# Mutations in a minibinder against an ECs1072 family phage-associated protein

The binder covers an exposed, largely hydrophobic loop of the target and the helices on either side, which carry several charged side chains. The target is an ECs1072 family phage-associated protein from Enterobacterales, possibly a single domain of it, and the minibinder is 94 residues long. All structures and binding outcomes here are computed, and none is measured.

Target sequence: MRHVKYSDLYQAHLDTIHEVRAIPKMGLVSRDDLDQVKNRAVLLTTLDVVLAIHRQEHGSAFNPLQGKAALSHLLLQLYNWSGDQVRALSLEDILIALQKKLDIKNQPQSYRNFLDEIHANTFIVAFDDFINEEWNPNHSKEYLLMPAE

Starting binder sequence: SSKVKELFKLMEENKANAPIPVDDHKKLVEMARDPKVSDDEVYDELVRILTEYGKYRTEEGKKIILDFLKKLKKEKNFKEIVLDFLDEKAKMNQ

Computed backbone of the complex, before any changes:
Amino acid sequence: MRHVKYSDLYQAHLDTIHEVRAIPKMGLVSRDDLDQVKNRAVLLTTLDVVLAIHRQEHGSAFNPLQGKAALSHLLLQLYNWSGDQVRALSLEDILIALQKKLDIKNQPQSYRNFLDEIHANTFIVAFDDFINEEWNPNHSKEYLLMPAE
Amino acid sequence: SSKVKELFKLMEENKANAPIPVDDHKKLVEMARDPKVSDDEVYDELVRILTEYGKYRTEEGKKIILDFLKKLKKEKNFKEIVLDFLDEKAKMNQ
Repeated sequence: MRHVKYSDLYQAHLDTIHEVRAIPKMGLVSRDDLDQVKNRAVLLTTLDVVLAIHRQEHGSAFNPLQGKAALSHLLLQLYNWSGDQVRALSLEDILIALQKKLDIKNQPQSYRNFLDEIHANTFIVAFDDFINEEWNPNHSKEYLLMPAE
Repeated sequence: SSKVKELFKLMEENKANAPIPVDDHKKLVEMARDPKVSDDEVYDELVRILTEYGKYRTEEGKKIILDFLKKLKKEKNFKEIVLDFLDEKAKMNQ
């Protein structure tokens, strides 16, 4: 399993969050703004890892659970929510519903090693809100080609 | 300087640029101006900031930029190059 893809995915989330929140990507920026971006990027990268693992575990050649289909299947298994109910969820609702699954302790060792490398435990300043566009689920297709065991 | 322009060109080519926290910028400027602070100490702090806050599309691009910084460290005017880089970063807010 290649760990390099986690860093590329994390950086893609950083870029998207900078753009959506209009936080400058260049020049001098407040530490809190930068730390909030990193905090959110870790959360969204973790979501992508959770969904990639679910896809690997439950997808098939005939229904690979691509895109948001993995999210729908996971929430159906956990809560018996319909596809229509899942489709109506905001990003905030998704993250709340999956809070136990998103616990870092539940993640593969390869991903936890990546988080240690970037010192993710120091990104403790979070944004107060969520913006749906912060999460681009298509980022994971490029970078999580072979999830860790 | 031409070295700073080359660094920014490498960042642009690799779709990387690093925002720098305001307080870290101030501290690094003070370090680079202090004759008691070594080139190694300035280099280590610059690399820390660029690694921690830099946005790199790929690990390959990150390596290219960090390798270039290692080459800059060998320049006899390394602190002046760092100060010029930090000045250009501050101008980006203008």

Each mutant is made from, and compared with, the best design so far. Mutations always refer to the binder.

## 1. Binder positions 19 and 52

Changing proline 19 to isoleucine and glutamate 52 to lysine is predicted to reduce affinity greatly. The mutant cannot be placed reliably on the target. Originally, the binder's loop residue Pro19 rests against target Lys25, Met26, Val29 and Leu34, while its helical Glu52 forms a salt bridge with target Lys38. Losing the proline may loosen the loop, and a lysine could repel target Lys38.

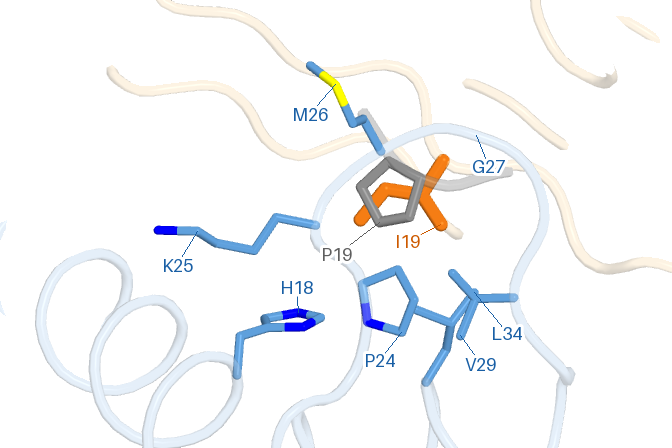
Proline 19 to isoleucine near target Lys25, Met26, Val29 and Leu34, with the old side chain gray, the new one orange and target residues blue. Dashes in these pictures mark polar contacts in a single prediction; the text goes by what most predictions agree on, which may be fewer bonds.

## 2. Binder positions 31 and 89

After methionine 31 to leucine and lysine 89 to serine, predicted binding is much stronger. Both sites are helical, and their contacts do not explain the gain: position 31 never steadily meets the target, and position 89 only grazes target Gly27 and Leu28. The effect may be indirect, since binder Phe8, Asp23 and Asn93 now reach target Met26, Arg31 and Pro24, respectively, although other contacts lapse. Both mutations are carried forward.

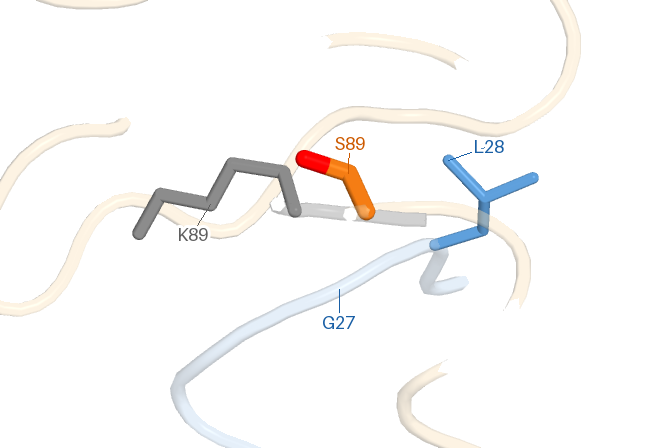
Lysine 89 to serine beside target Gly27 and Leu28.

## 3. Binder positions 22 and 56

With valine 22 to alanine and tyrosine 56 to tryptophan, modelled binding drops sharply. In the binder's second helix, Ala22 keeps the backbone hydrogen bond to target Val29 but loses valine's packing against target Leu28 and Val29, probably because it is too short. In a binder loop, Tyr56 only brushes target Gln11, and the tryptophan finds no lasting partner.

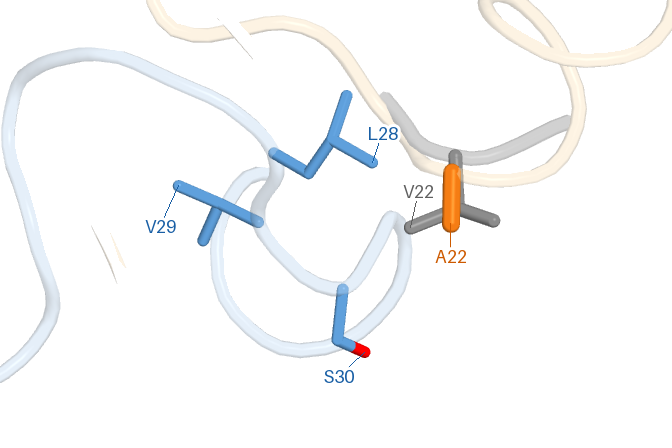
Valine 22 to alanine beside target Leu28, Val29 and Ser30.

## 4. Binder positions 17 and 18

If asparagine 17 to glutamate and alanine 18 to asparagine were introduced, binding would be expected to stay about the same. Binder Glu17 adds a salt bridge to its loop position's existing contact with target Lys25, but also approaches the negative target Asp15, so attraction and repulsion may cancel. Position 18 stays marginal to the interface. Neither mutation is kept.

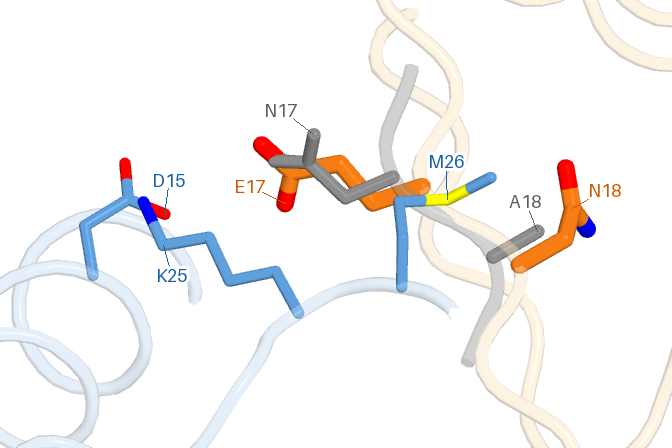
Asparagine 17 to glutamate and alanine 18 to asparagine near target Asp15, Lys25 and Met26.

## 5. Binder positions 8, 55 and 90

Together, phenylalanine 8 to tyrosine, lysine 55 to proline and alanine 90 to glutamate are predicted to be roughly affinity-neutral. The helical positions 8 and 90 still touch target Met26 and Leu28, respectively. In its loop, binder Pro55 keeps the contact with target Leu14 but gives up lysine's salt bridge to target Asp15, suggesting that this bridge is dispensable. The mutant is set aside.

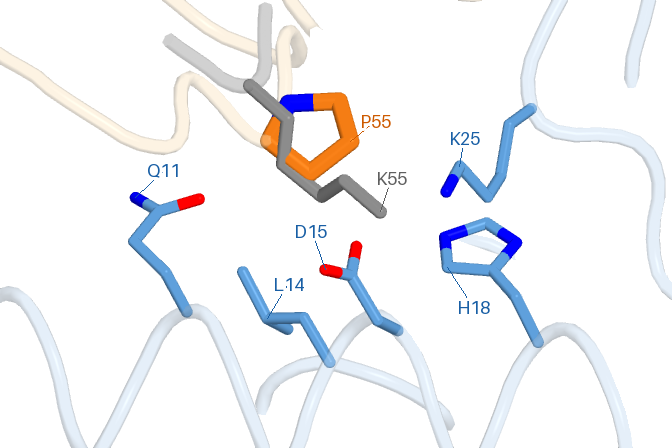
Lysine 55 to proline near target Leu14 and Asp15.

## 6. Binder positions 21, 23 and 92

Following proline 21 to tryptophan, aspartate 23 to tryptophan and methionine 92 to tryptophan, computed binding is much weaker. No dependable binding arrangement emerges. Beforehand, binder Pro21 lies against target Arg31 and Leu34, binder Asp23 pairs with that arginine, and binder Met92 covers target Met26 and Gly27. The large rings may crowd these sites, and the favorable charge is removed as well.

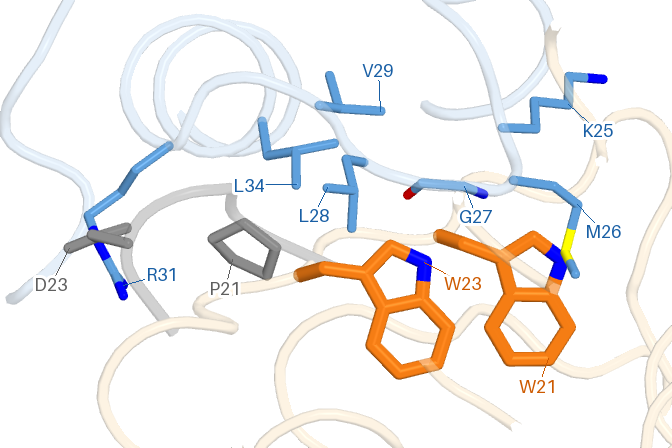
Proline 21 to tryptophan and aspartate 23 to tryptophan, overlaid on the earlier design's pose near target Val29, Arg31 and Leu34.

## 7. Binder positions 19 and 21

With proline 19 to isoleucine and proline 21 to tryptophan, binding falls steeply in the model. The binder's position on the target is again uncertain. Both prolines originally touch target Leu34, and they flank binder Ile20, whose backbone hydrogen-bonds to target Gly27 and Val29. Their rigid rings plausibly hold that backbone in register, which hydrophobic bulk alone would not do.

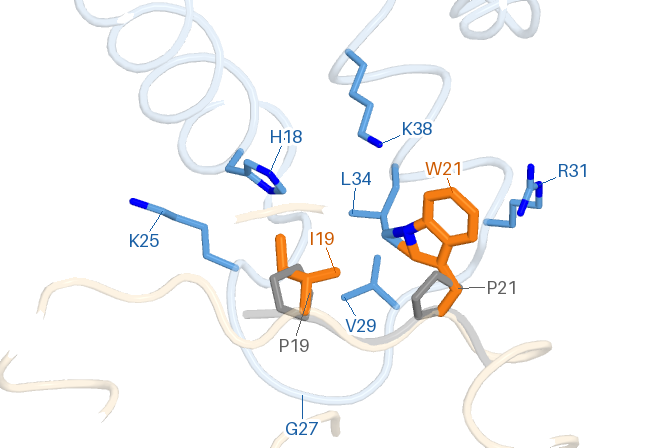
Proline 19 to isoleucine and proline 21 to tryptophan near target Lys25, Val29, Arg31 and Leu34.

## 8. Binder positions 24 and 90

Were aspartate 24 to alanine and alanine 90 to valine made, predicted binding would be severely compromised. Removing the helical Asp24 from the binder eliminates its salt bridge to target Arg31. Binder Val90 still touches target Leu28, but binder Ile20 no longer packs against that leucine. Either the missing charge or a shift around the branched valine could be responsible.

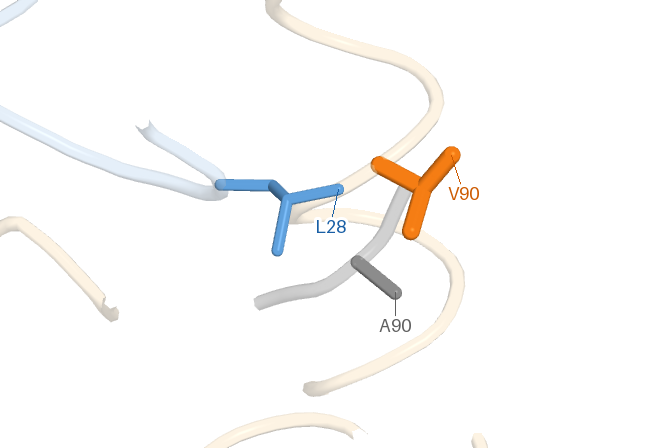
Alanine 90 to valine beside target Leu28.

## 9. Binder positions 21, 23 and 93

The combination of proline 21 to phenylalanine, aspartate 23 to arginine and asparagine 93 to phenylalanine is predicted to be strongly affinity-reducing. The model settles on no trustworthy placement. Binder Pro21 and Asp23 both face target Arg31, so the mutant brings bulk and a like charge to that residue. Near the binder's C-terminus, Asn93 hydrogen-bonds to the backbone of target Met26 and Leu28, which a phenyl ring cannot do.

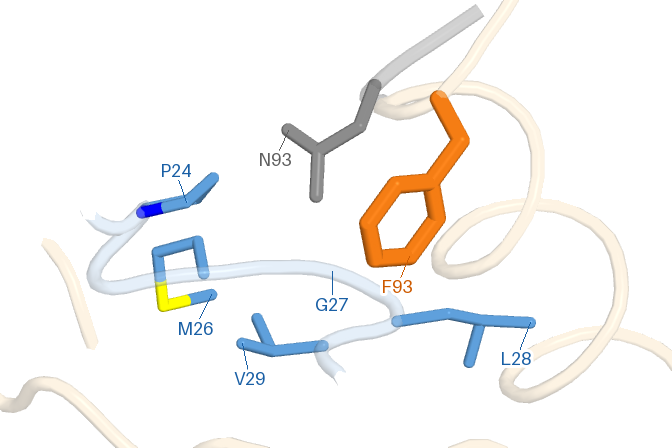
Asparagine 93 to phenylalanine, overlaid on the earlier design's pose near target Pro24, Met26 and Leu28.

## 10. Binder positions 20 and 92

After isoleucine 20 to histidine and methionine 92 to phenylalanine, modelled binding is far weaker. Binder His20 preserves the backbone hydrogen bonds and still touches target Leu28, although its polar ring may suit leucine less well. In the binder's last helix, Phe92 keeps target Met26 but loses target Gly27, perhaps because it cannot flex as methionine does. Binder Phe8 also leaves target Met26.

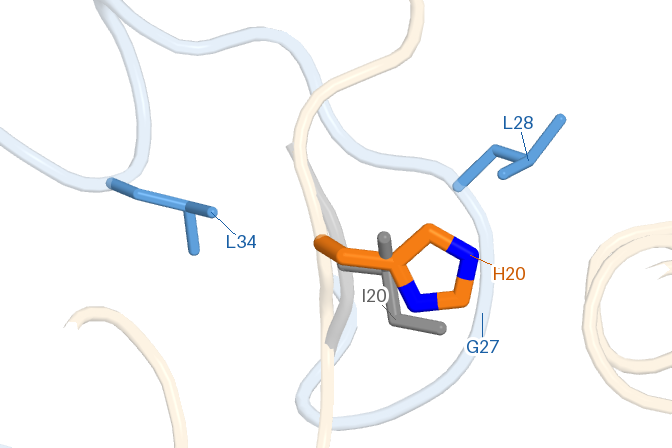
Isoleucine 20 to histidine near target Gly27, Leu28 and Leu34.

## 11. Binder positions 22 and 89

With valine 22 to methionine and serine 89 to leucine, predicted binding declines. Binder Met22 holds on to target Val29 but, like the earlier alanine, loses target Leu28, as does binder Ile20. Binder Leu89 makes fuller contact with target Gly27 than serine does, apparently without compensating. Valine's compact, branched shape may fit this site better than a shorter or longer chain.

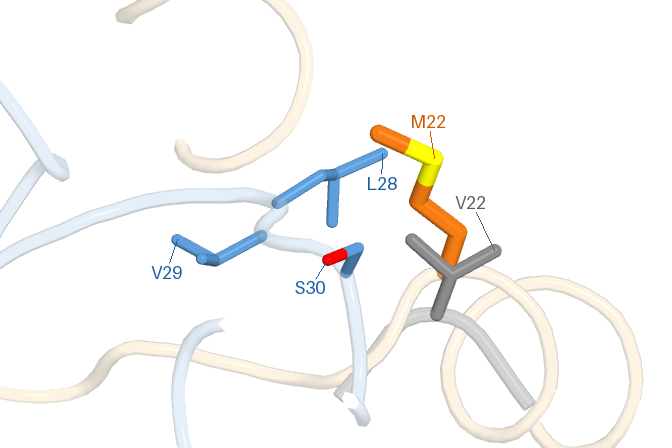
Valine 22 to methionine beside target Leu28, Val29 and Ser30.

## 12. Binder positions 18 and 53

If alanine 18 to histidine and tyrosine 53 to phenylalanine were introduced, binding would be expected to suffer. The binder's loop residue Tyr53 hydrogen-bonds to target Arg31 and Asp35 and lies against target Leu34 and Lys38. Phenylalanine, lacking the hydroxyl, only packs against that arginine, a plausible cause of the decline. Meanwhile, the new histidine reaches target Met26 as binder Phe8 and Pro19 lose it.

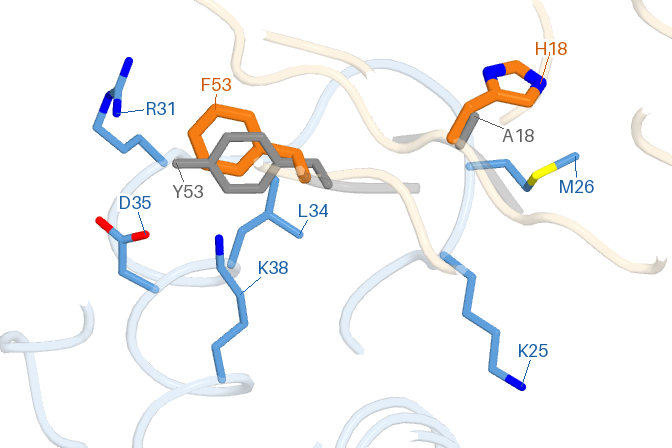
Tyrosine 53 to phenylalanine and alanine 18 to histidine near target Met26, Arg31, Leu34 and Asp35.

## 13. Binder positions 26, 55 and 72

Changing lysine 26 to glutamate, lysine 55 to histidine and leucine 72 to isoleucine is predicted to enhance affinity. The helical positions 26 and 72 have no steady target partners before or after. Binder His55 keeps target Leu14 while dropping the salt bridge to target Asp15, and binder Tyr53 gains packing against target Arg31. These contacts give no clear explanation, though a less positive binder might suit the site's lysines and arginine. All three mutations are carried forward.

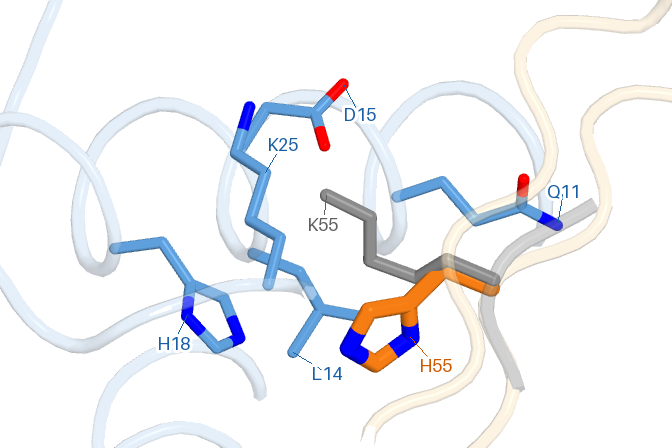
Lysine 55 to histidine near target Leu14, Asp15 and His18.

## 14. Binder positions 92 and 93

Following methionine 92 to serine and asparagine 93 to aspartate, computed binding is much weaker. Binder Ser92 loses target Met26 and hardly reaches target Gly27. Binder Asp93 keeps a hydrogen bond to the backbone of target Leu28 and now touches target Gly27, but loses target Pro24 and the bond to target Met26. Serine probably offers too little hydrophobic surface, and aspartate lacks asparagine's hydrogen-donating amide.

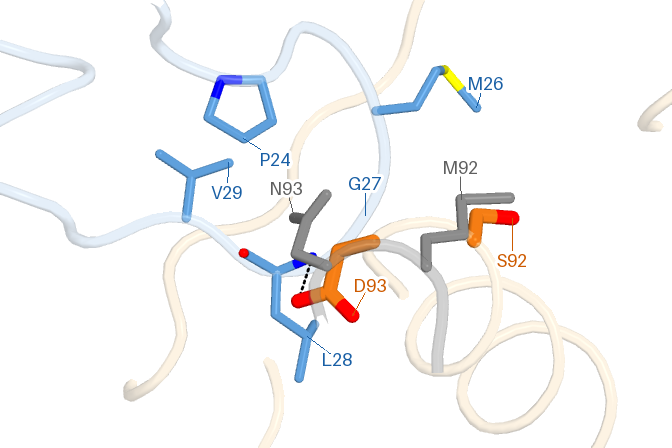
Asparagine 93 to aspartate and methionine 92 to serine near target Pro24, Met26, Gly27 and Leu28.

## 15. Binder positions 19 and 55

With proline 19 to tryptophan and histidine 55 to phenylalanine, binding drops heavily in the model. No reliable complex is obtained, so the new contacts are unknown. The mutations replace the binder's contact with target Leu14 at position 55 and its compact fit among target Lys25, Met26, Val29 and Leu34 at position 19. Earlier mutants lacking binder Pro19 behave similarly, making the tryptophan the likelier cause.

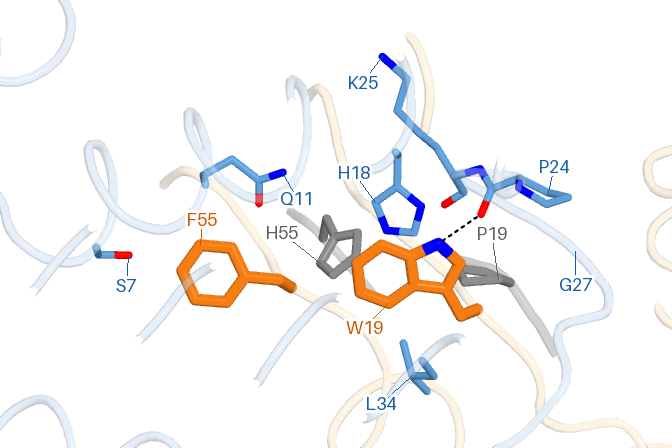
Proline 19 to tryptophan and histidine 55 to phenylalanine near target Gln11, His18, Lys25 and Leu34.

## 16. Binder positions 11 and 55

Were methionine 11 to phenylalanine and histidine 55 to phenylalanine made, predicted binding would be improved. In the binder's first helix, Phe11 settles against target Met26, which the methionine only skims. Binder Phe55 extends histidine's contact with target Leu14 to target Gln11, Asp15, His18 and Lys25. Either ring may help by burying more surface, and the result further implicates the tryptophan in the preceding mutant. Both mutations are carried forward.

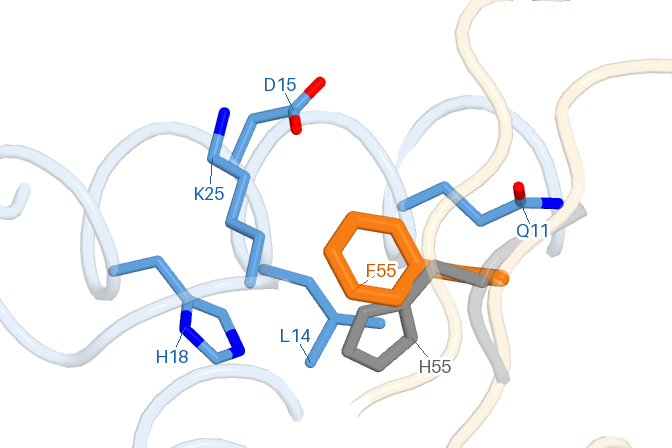
Histidine 55 to phenylalanine among target Gln11, Leu14, Asp15, His18 and Lys25.

## 17. Binder positions 21 and 89

Together, proline 21 to aspartate and serine 89 to valine are predicted to reduce affinity greatly. Binder Asp21 gains a salt bridge to target Arg31 but loses target Leu34, and binder Val89 moves into contact with target Gly27. Binder Asp23 loses its own bridge to the arginine, and binder Val22 loses its backbone bond to target Val29. The new charge pair thus seems to displace an existing one while the loop slips.

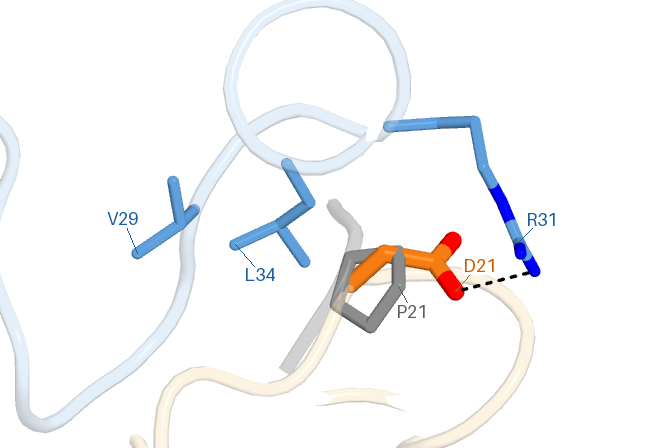
Proline 21 to aspartate near target Val29, Arg31 and Leu34.

## The final design and what the target wants

The best design overall is mutant 16, which has a confidently modelled interface and is predicted to bind far better than the start. It carries methionine 11 to phenylalanine, lysine 26 to glutamate, methionine 31 to leucine, lysine 55 to phenylalanine, leucine 72 to isoleucine and lysine 89 to serine.

Final binder sequence: SSKVKELFKLFEENKANAPIPVDDHEKLVELARDPKVSDDEVYDELVRILTEYGFYRTEEGKKIILDFLKKIKKEKNFKEIVLDFLDESAKMNQ

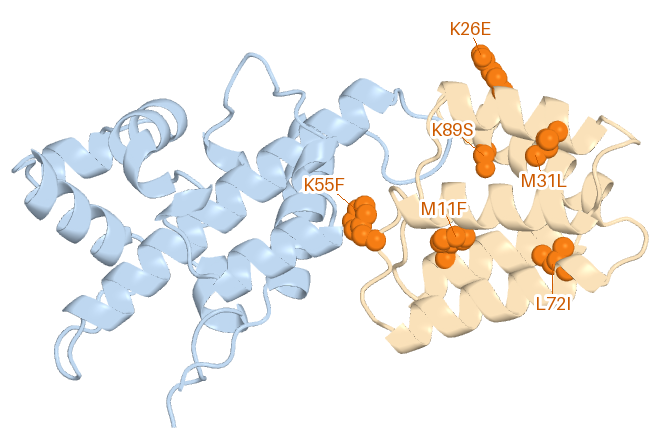
The whole final complex, with the target pale blue, the binder pale orange and side chains that differ from the start as orange spheres.

Because mutations come in groups, preferences at single positions are inferences. The predictions favor a compact, rigid binder segment of Pro19, Ile20, Pro21 and Val22, which pairs with the backbone of the target's loop and packs against target Leu28, Val29 and Leu34. They favor acidic binder residues at 23, 24 and 52 facing target Arg31, and a tyrosine at 53 whose hydroxyl can bridge target Arg31 and Asp35.

Around target Met26, the preferred binder side chains are aromatic at 8 and 11, methionine at 92 and a backbone-bonding asparagine at 93. Binder position 55 appears to suit a phenyl ring against target Leu14 and His18, with no need for lysine's salt bridge.

The predictions argue against replacing either binder proline at 19 and 21, resizing Val22 or Met92, enlarging Ser89, and removing or reversing the negative charges that face target Arg31 and Lys38.